User: The target is the DUF2642 domain-containing protein from Hymenobacteraceae, and the binder is a nanobody, numbered sequentially along the chain shown.
Target sequence: MGKRQRRFFQPQIEQEVHQLLGHTIQLVHRQGYMVTGTLQAVQDGVLFVKDGRRHVHPLPLLDVEEIVLDLASDY
Starting nanobody: QVQLVESGGGLVQPGGSLRLSCAASRSLDDFLFVGWYRQAPGKERESVASHPRGYPTKYADSVKGRFTISRDNAKNTVYLQMNSLKPEDTAVYYCTTVDEDIDGPSWGQGTQVTVSS

Folding the sequences together gives this model.
């Protein structure tokens, strides 16, 4: 079953990332790799994303090309 | 749980200096981020100085050359040296950290800095 997704690109990421706190997101790094996890904190242009192994990754916002938010519905 | 206690705020004249301290309840080496934010009345909280682990220290443009973040790991204390203070620096200053084991950032209670004639 497909899920609703909302995609964010720069400069929208810089303007709106605080709204994503506490959400599970996928982040596409400018070098092409992805990080999936919960956005745990945003501090001074750095995103802190907790992955499925409970590790927290500091990721500079300027290095993020795209964020995908899964808007899952519970039924 | 991380406890952060700020101190060193006060009333100072324009051009003056203050050093803020932030005592942490655990080793500074446990933090992925340490920083200082400030909030003036009626304004949003804004970053002043920050040091994310593995990245260079950053300062807000409005404080570059005047403010310096530093630390003393033996005392588990982060400092903000503030020189050449201006009335627009008047705010409550907050120490903040990010830690791998705690959801979201940790914040202290804040310390008031007032720059006035």
């Amino acid at each position: 079953m497909g899920k609703r997704q909302r995609r964010f690109f720069q400069p929208q990421i810089e303007q709106e990332v605080h709204q994503l706190l506490g959400h599970t997101i996928q982040l596409v790094h400018r070098q092409g790799y992805m990080v999936t996890g919960t956005l745990q904190a945003v501090q001074d242009g750095v995103l802190f994303v907790k992955d499925g192994r409970r590790h927290v990754h500091p990721l500079p916002l300027l290095d993020v090309e795209e964020i995908v938010l899964d808007l899952a519905s519970d039924y | 749980q991380v406890q952060l206690v700020e101190s060193g705020g006060g009333l100072v004249q324009p051009g003056g200096s203050l050093r803020l301290s932030c005592a942490a309840s655990r080793s500074l080496d446990d933090f992925l981020f340490v920083g200082w934010y400030r909030q003036a009345p009626g304004k949003e909280r804004e970053s002043v100085a920050s040091h994310p682990r593995g990245y260079p220290t950053k300062y807000a443009d409005s404080v570059k050359g005047r403010f310096t973040i530093s630390r003393d790991n033996a005392k588990n204390t982060v400092y903000l040296q503030m020189n050449s203070l201006k009335p627009e620096d008047t705010a409550v200053y907050y120490c903040t950290t990010v830690d791998e084991d705690i959801d979201g950032p940790s914040w202290g209670q804040g310390t008031q800095v007032t720059v006035s004639s």
Everything we discuss, structures and outcomes alike, is computed from a model's scoring of the interface, and none of it is measured. Take V98 first, in CDR3. What happens with V98F?

Reply: V98F is predicted to weaken binding, so the starting design remains the current lead. The contacts can't say why. Neither the starting design nor the mutant is placed on the target with any confidence, so there is no reliable view of what V98 or F98 does there. The replacement swaps a small nonpolar side chain for a large aromatic one, but blaming its size would be a guess.

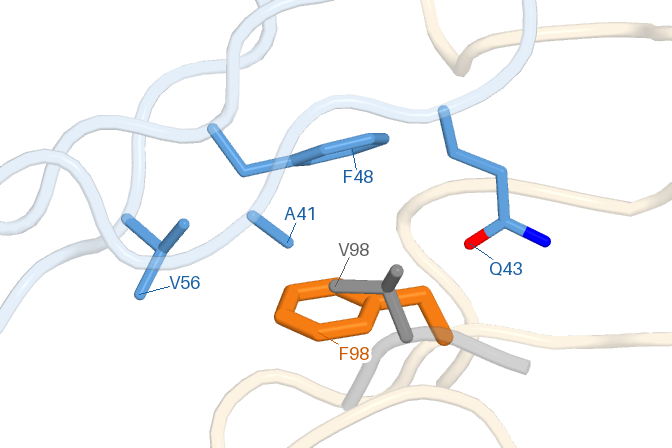
V98F, with the old side chain in gray, the new one in orange and target residues A41, Q43, F48 and V56 in blue. Here and below, any dashes link polar atoms that lie close in one sampled model; the text goes by what most predictions agree on, which may be fewer bonds.

User: Now F33 in CDR1. What does F33T do to the same starting design?

Reply: The predicted effect is negative, and F33 stays. Threonine is smaller than phenylalanine, carries a hydroxyl and has no aromatic ring. That could cost a nonpolar contact, but again neither version has a trustworthy placement, so the model shows no contact being lost.

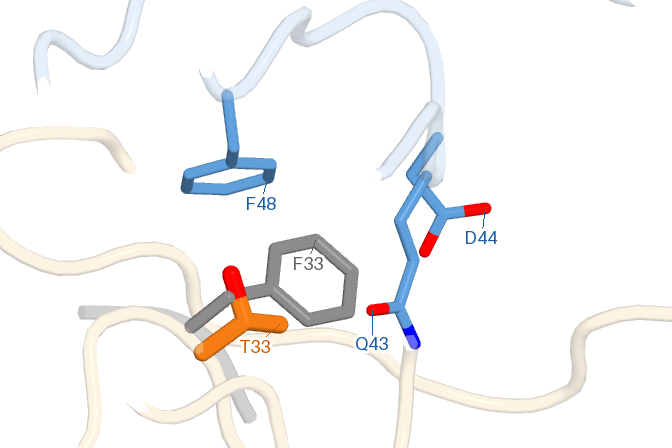
F33T, with target residues Q43, D44 and F48.

User: Next is CDR2, where P52 becomes valine. How does P52V fare?

Reply: P52V is computed to be strongly favorable, and it becomes the current lead. P52 had no dependable contacts to describe, because the starting design had no confident placement. In the mutant the binder settles on the target, and V52 lies against the target's V46, F48 and P58. All three are nonpolar, so a compact nonpolar side chain plausibly suits them. Proline is nonpolar too, however, and without a reliable view of the old interface we can't say what it was doing less well.

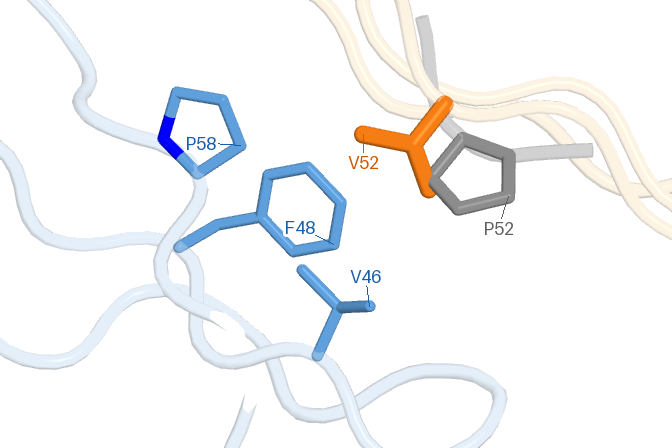
P52V, with target residues V46, F48 and P58.

User: With V52 in place, F33 can be looked at properly. What does it touch, and how does F33W turn out?

Reply: F33W makes the modelled interface much worse, so the lead keeps F33. In that lead, F33 rests against the target's Q43, D44 and F48. With tryptophan there, the confident placement disappears, and those contacts can no longer be relied on. Both side chains are aromatic, so aromaticity alone evidently isn't enough. Tryptophan's larger size may be hard to accommodate here, though that is an inference.

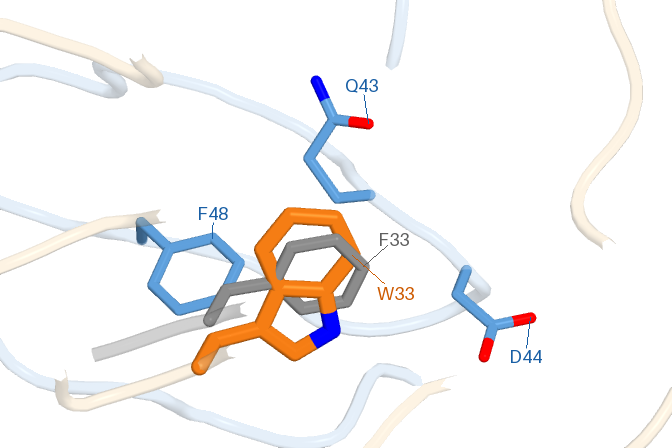
F33W in the design carrying V52, with target residues Q43, D44 and F48.

User: What about the other aromatic residue, Y55 in CDR2? Does Y55W help or hurt?

Reply: Y55W is predicted to strengthen binding, a plain gain, and it joins P52V in the current lead. Y55 touched only P60 of the target, whereas W55 reaches V46, P58 and P60. The likely reason is tryptophan's larger aromatic surface, which can cover more of this nonpolar patch. The gain has a price: L32 and V52 both lose their contact with F48, and D103 loses its contact with Q40. On balance the model still prefers the mutant.

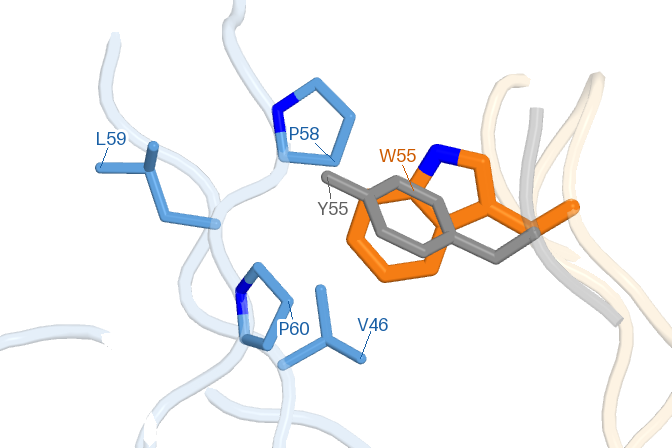
Y55W, with target residues V46, P58, L59 and P60.

User: Back to F33, now on the lead with V52 and W55. What if it becomes lysine, F33K?

Reply: The modelled interface deteriorates sharply, and F33K is not carried forward. F33 was still lying against Q43, D44 and F48, and with K33 the confident placement is gone. Lysine could in principle attract the negatively charged D44, but it gives up the aromatic ring that meets F48. A charged, flexible chain is probably a poor substitute for that nonpolar contact.

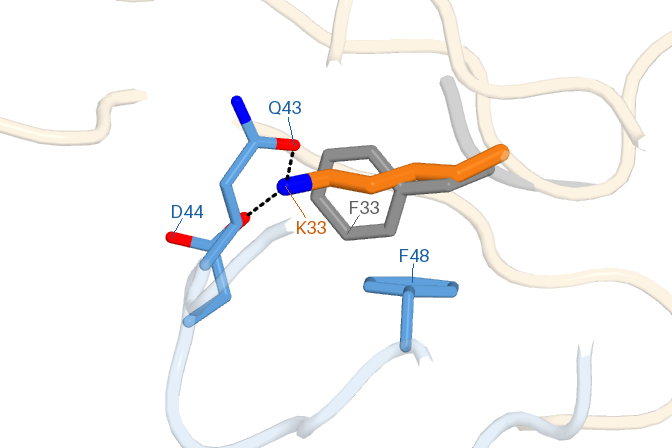
F33K, with target residues Q43, D44 and F48.

User: F33W was tried before W55 was present. Does the same replacement behave differently on the newer lead?

Reply: No, F33W is again computed to be highly unfavorable, so F33 stays. As before, the contacts with Q43, D44 and F48 give way to an interface the model can't place with confidence. The repeat shows that changing residue 55 from tyrosine to tryptophan doesn't make room for tryptophan at 33. Excess size remains a reasonable inference, not a demonstrated cause.

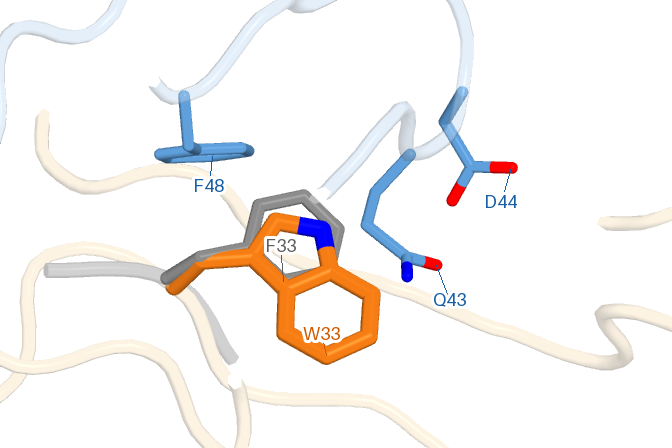
F33W in the design carrying V52 and W55, with target residues Q43, D44 and F48.

User: Let's move to the tip of CDR3. G104 has no side chain beyond a hydrogen. What does G104L do?

Reply: G104L is predicted to weaken binding by a wide margin, and glycine is kept. At position 104 itself little changes, since both G104 and L104 only graze the target's Q40. The losses are nearby in CDR3: T96 no longer hydrogen-bonds to Q43, and P105 no longer rests against it. Leucine's added bulk may push the loop out of its preferred arrangement.

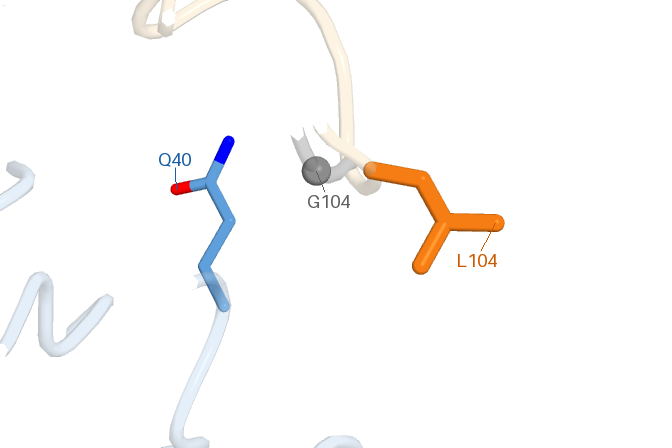
G104L, with target residue Q40.

User: L32 in CDR1 is another nonpolar residue. What happens when it becomes tyrosine, L32Y?

Reply: The predicted effect is negative, though less severe than for the previous mutant, and L32 stays in the lead. The contacts at position 32 actually grow. L32 meets the target's V56, while Y32 meets both F48 and V56. V52 also touches F48, and the backbones of D99 and I102 each hydrogen-bond to Q40. What disappears is the salt bridge between the binder's D103 and the target's K50. Losing that pairing of opposite charges may outweigh the gains, but the contact list alone can't settle it.

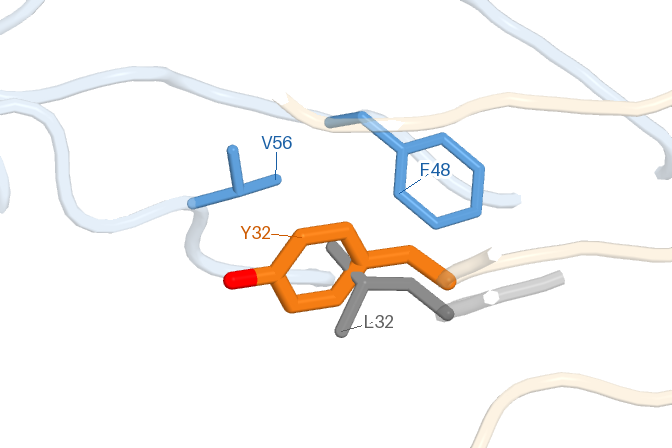
L32Y, with target residues F48 and V56.

User: S50 in CDR2 is small and polar. How does the lead respond to S50D?

Reply: S50D makes the modelled interface far worse, so serine remains. S50 hydrogen-bonds to the target's D44 and sits close against it. The mutant loses its confident placement. Here the chemistry offers a simple inference: aspartate brings a negative charge up to a residue that is already negative, and the two should repel.

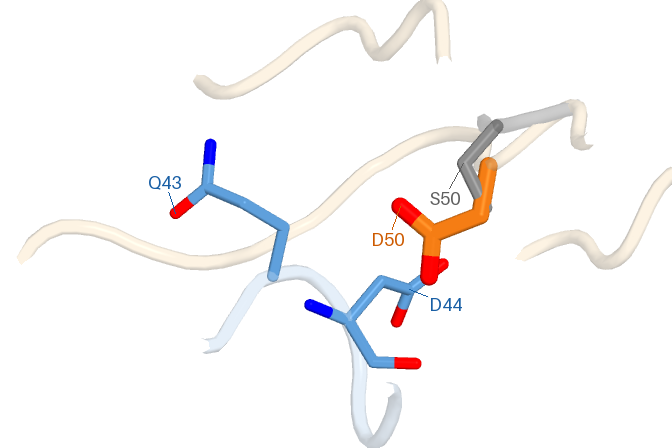
S50D laid onto the earlier design's pose, with target residues Q43 and D44.

User: T96 in CDR3 hydrogen-bonds to the target's Q43. Asparagine can also form hydrogen bonds, so what does T96N do?

Reply: T96N is computed to be unfavorable, and T96 is retained. The hydrogen bond to Q43 survives the replacement, so simply having that bond isn't enough to preserve the predicted interface. No other contact change accounts for the drop, and the cause stays open.

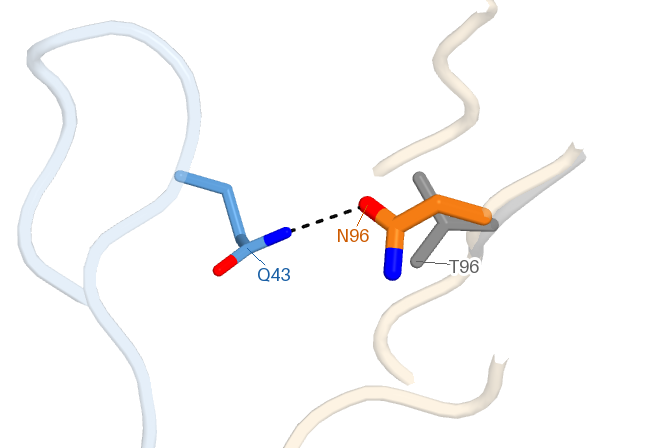
T96N, with target residue Q43.

User: At position 32, what about a positive charge, L32K?

Reply: L32K is predicted to weaken binding severely, and the current lead is unchanged. L32 offers a nonpolar surface to the target's V56. With K32, the model no longer finds a confident placement. Lysine's charge is probably poorly suited to a spot where the side chain faces a nonpolar residue.

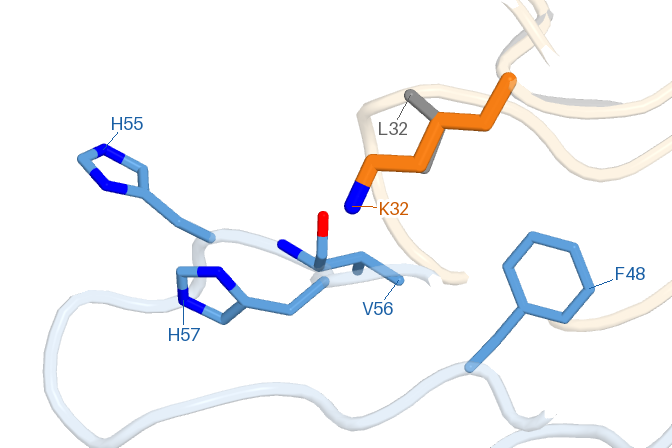
L32K laid onto the earlier design's pose, with target residues F48, H55, V56 and H57.

User: T96N kept its hydrogen bond. What if the side chain can't form one at all, as in T96I?

Reply: The modelled interface deteriorates a great deal, more than with asparagine, so threonine stays. T96's hydrogen bond to Q43 is lost, and I96 makes only slight contact with that residue. The binder's Y37 picks up a hydrogen bond to Q43, yet the prediction doesn't recover. Isoleucine is a nonpolar side chain facing a polar one, which is a plausible reason for the poor result.

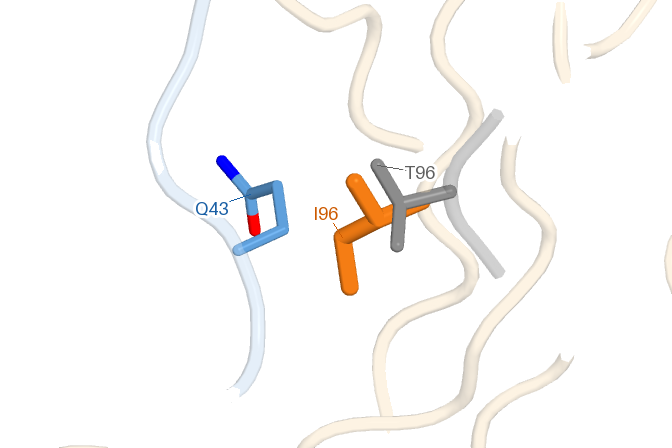
T96I, with target residue Q43.

User: W55 came in with Y55W. Could a small nonpolar side chain do its job, as in W55V?

Reply: W55V has a strongly negative predicted effect, and W55 is kept. Tryptophan lies across the target's V46, P58 and P60, but with valine the confident placement is lost. Both side chains are nonpolar, so the likely difference is surface: valine is much smaller and has no ring to cover the patch.

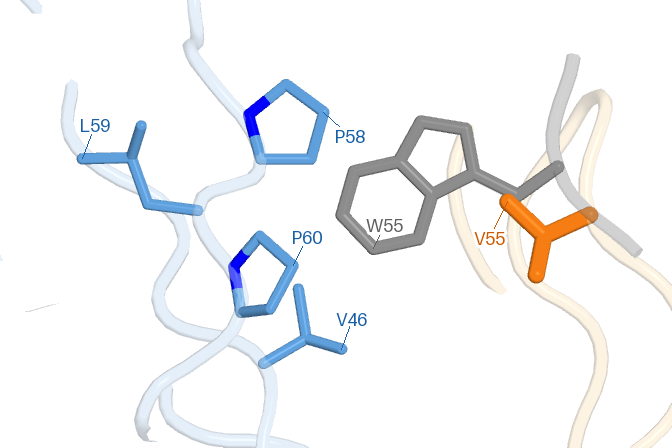
W55V, with target residues V46, P58, L59 and P60.

User: E100 in CDR3 is negatively charged. What does reversing the charge with E100R do?

Reply: E100R is predicted to be close to neutral, and without a gain the current lead keeps E100. The contacts do shift. E100 rests against V56, and its backbone hydrogen-bonds to K50. R100 has only light contact with the target's R54 and V56, while D103 gains contact with Q40. That gain may offset what is lost at position 100, though the balance is inferred.

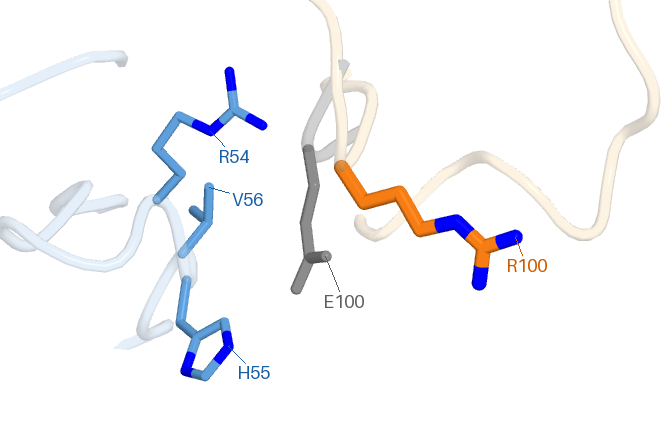
E100R, with target residues R54, H55 and V56.

User: S50D added a charge. S50T keeps the hydroxyl and adds only a methyl group. How does it do?

Reply: Even so, S50T is computed to be highly unfavorable, and S50 remains. T50 still hydrogen-bonds to D44 and still sits against it, so the listed contacts don't explain the result. The extra methyl group might be crowded, but that is only a possibility.

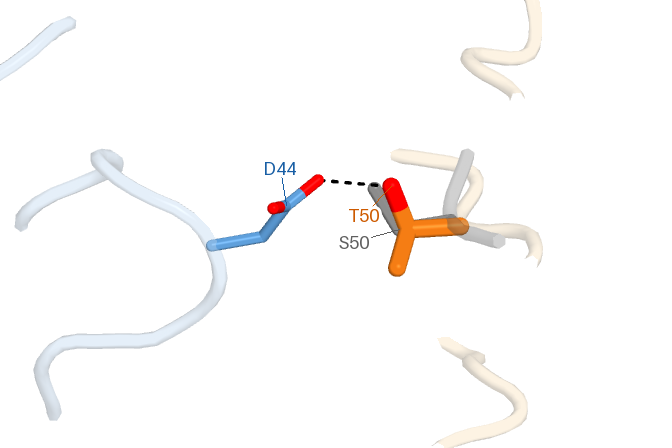
S50T, with target residue D44.

User: D103 in CDR3 forms a salt bridge with the target's K50. What happens with D103R?

Reply: D103R is predicted to weaken binding, a plain loss, so D103 stays. The salt bridge goes, as expected when a positive side chain replaces a negative one opposite lysine. R103 instead lies against the target's L21 and G22. L32 and V52 both gain contact with F48, and V98 gains contact with Q43, but K58 loses its hydrogen bond to the backbone of D44. The new contacts evidently don't compensate in the model.

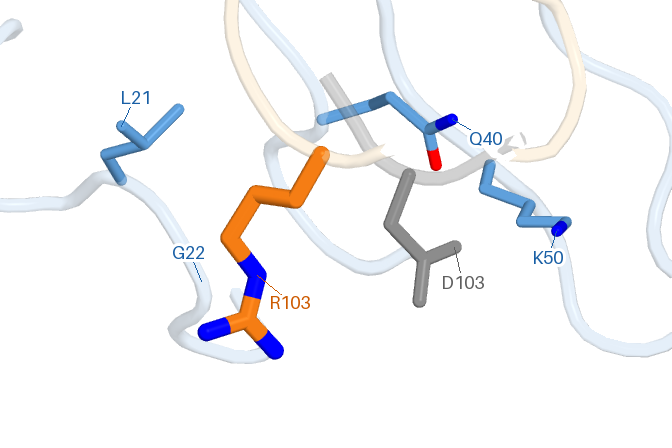
D103R, with target residues L21, G22, Q40 and K50.

User: Tyrosine and lysine have been tried at position 32. What about a slightly smaller nonpolar side chain, L32V?

Reply: The modelled interface improves, and L32V joins P52V and Y55W in the current lead. L32 touched V56, while V32 touches both F48 and V56. Elsewhere, V52 gains contact with F48, Y37 hydrogen-bonds to Q43, and the backbone of D101 hydrogen-bonds to K50. P105 loses its contact with Q43. A compact nonpolar side chain seems to suit this spot, perhaps by letting the surrounding contacts form together.

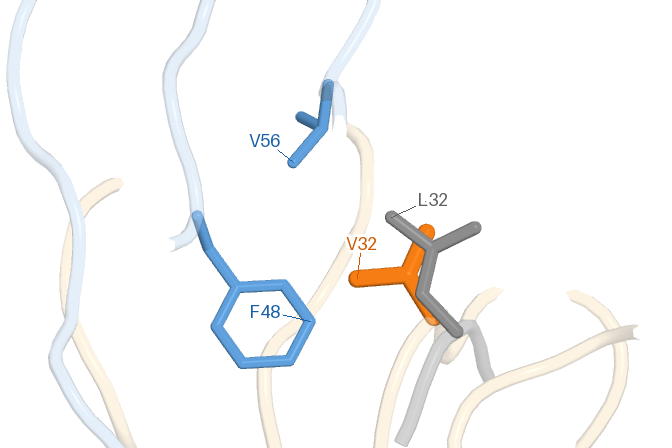
L32V, with target residues F48 and V56.

User: On this lead, could leucine replace the tryptophan at 55? It is larger than valine and still nonpolar.

Reply: W55L is predicted to weaken binding greatly, and W55 stays. Tryptophan's contacts with V46, P58 and P60 are replaced by nothing lasting, and the D101 backbone hydrogen bond to K50 is lost too. Leucine is nonpolar but lacks the broad aromatic surface, which again looks like the feature that matters.

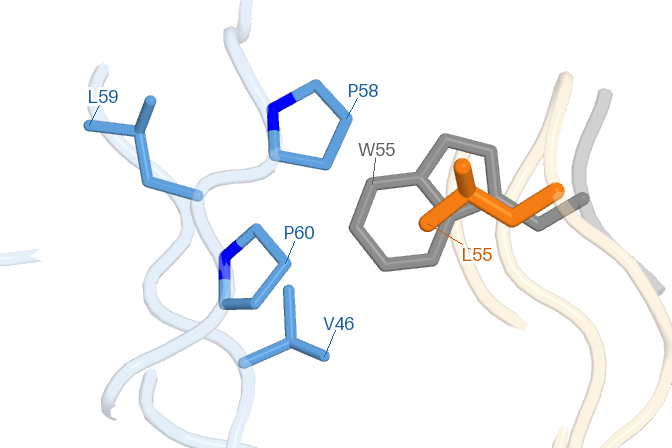
W55L, with target residues V46, P58, L59 and P60.

User: So which design comes out best, and what does this target want from a binder?

Reply: The best design carries P52V+Y55W+L32V, and the model ranks it far above the starting nanobody, with a confident predicted interface.
Final nanobody: QVQLVESGGGLVQPGGSLRLSCAASRSLDDFVFVGWYRQAPGKERESVASHVRGWPTKYADSVKGRFTISRDNAKNTVYLQMNSLKPEDTAVYYCTTVDEDIDGPSWGQGTQVTVSS

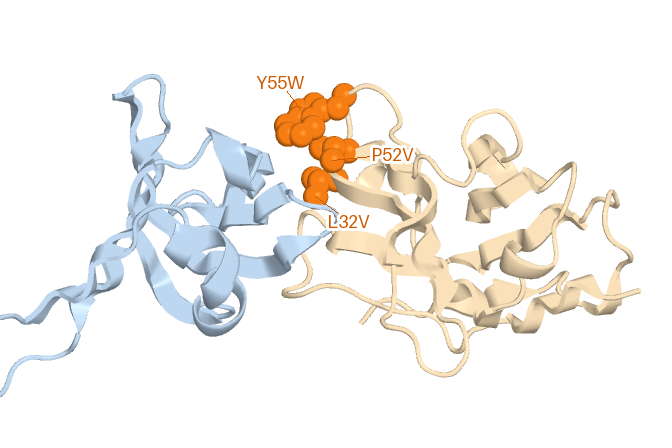
The whole final complex, with the target in pale blue, the binder in pale orange and the side chains that differ from the start as orange spheres.

The predictions favor a nonpolar core ringed by polar and charged partners. On the target, V46, F48, V56, P58 and P60 form the nonpolar surface. W55 covers V46, P58 and P60, and the model favors tryptophan there over tyrosine, valine or leucine. V52 meets V46, F48 and P58, and replacing proline with valine gave a large predicted gain, though only valine was tried. Position 32 favors a compact nonpolar side chain against F48 and V56: valine did better than leucine, while tyrosine and lysine did worse. F33 bridges F48 and the polar Q43 and D44, and threonine, tryptophan and lysine all fared worse there, although the threonine result came before there was a confident interface.

Around D44, the predictions favor keeping S50, since both a negative charge and a mere extra methyl group were costly. K58 complements D44 with a salt bridge and a hydrogen bond to its backbone, but it was never varied. In CDR3, T96 is favored opposite Q43, and a hydrogen bond alone doesn't guarantee success, as asparagine showed. D103 suits K50 through opposite charge, and G104 is best left without a bulky side chain. Position 100 seems more tolerant, at least of arginine.

What the predictions advise against is charge at positions 32 and 33, a second negative charge beside D44, a positive one in place of D103, and small side chains where W55 spreads over the nonpolar patch.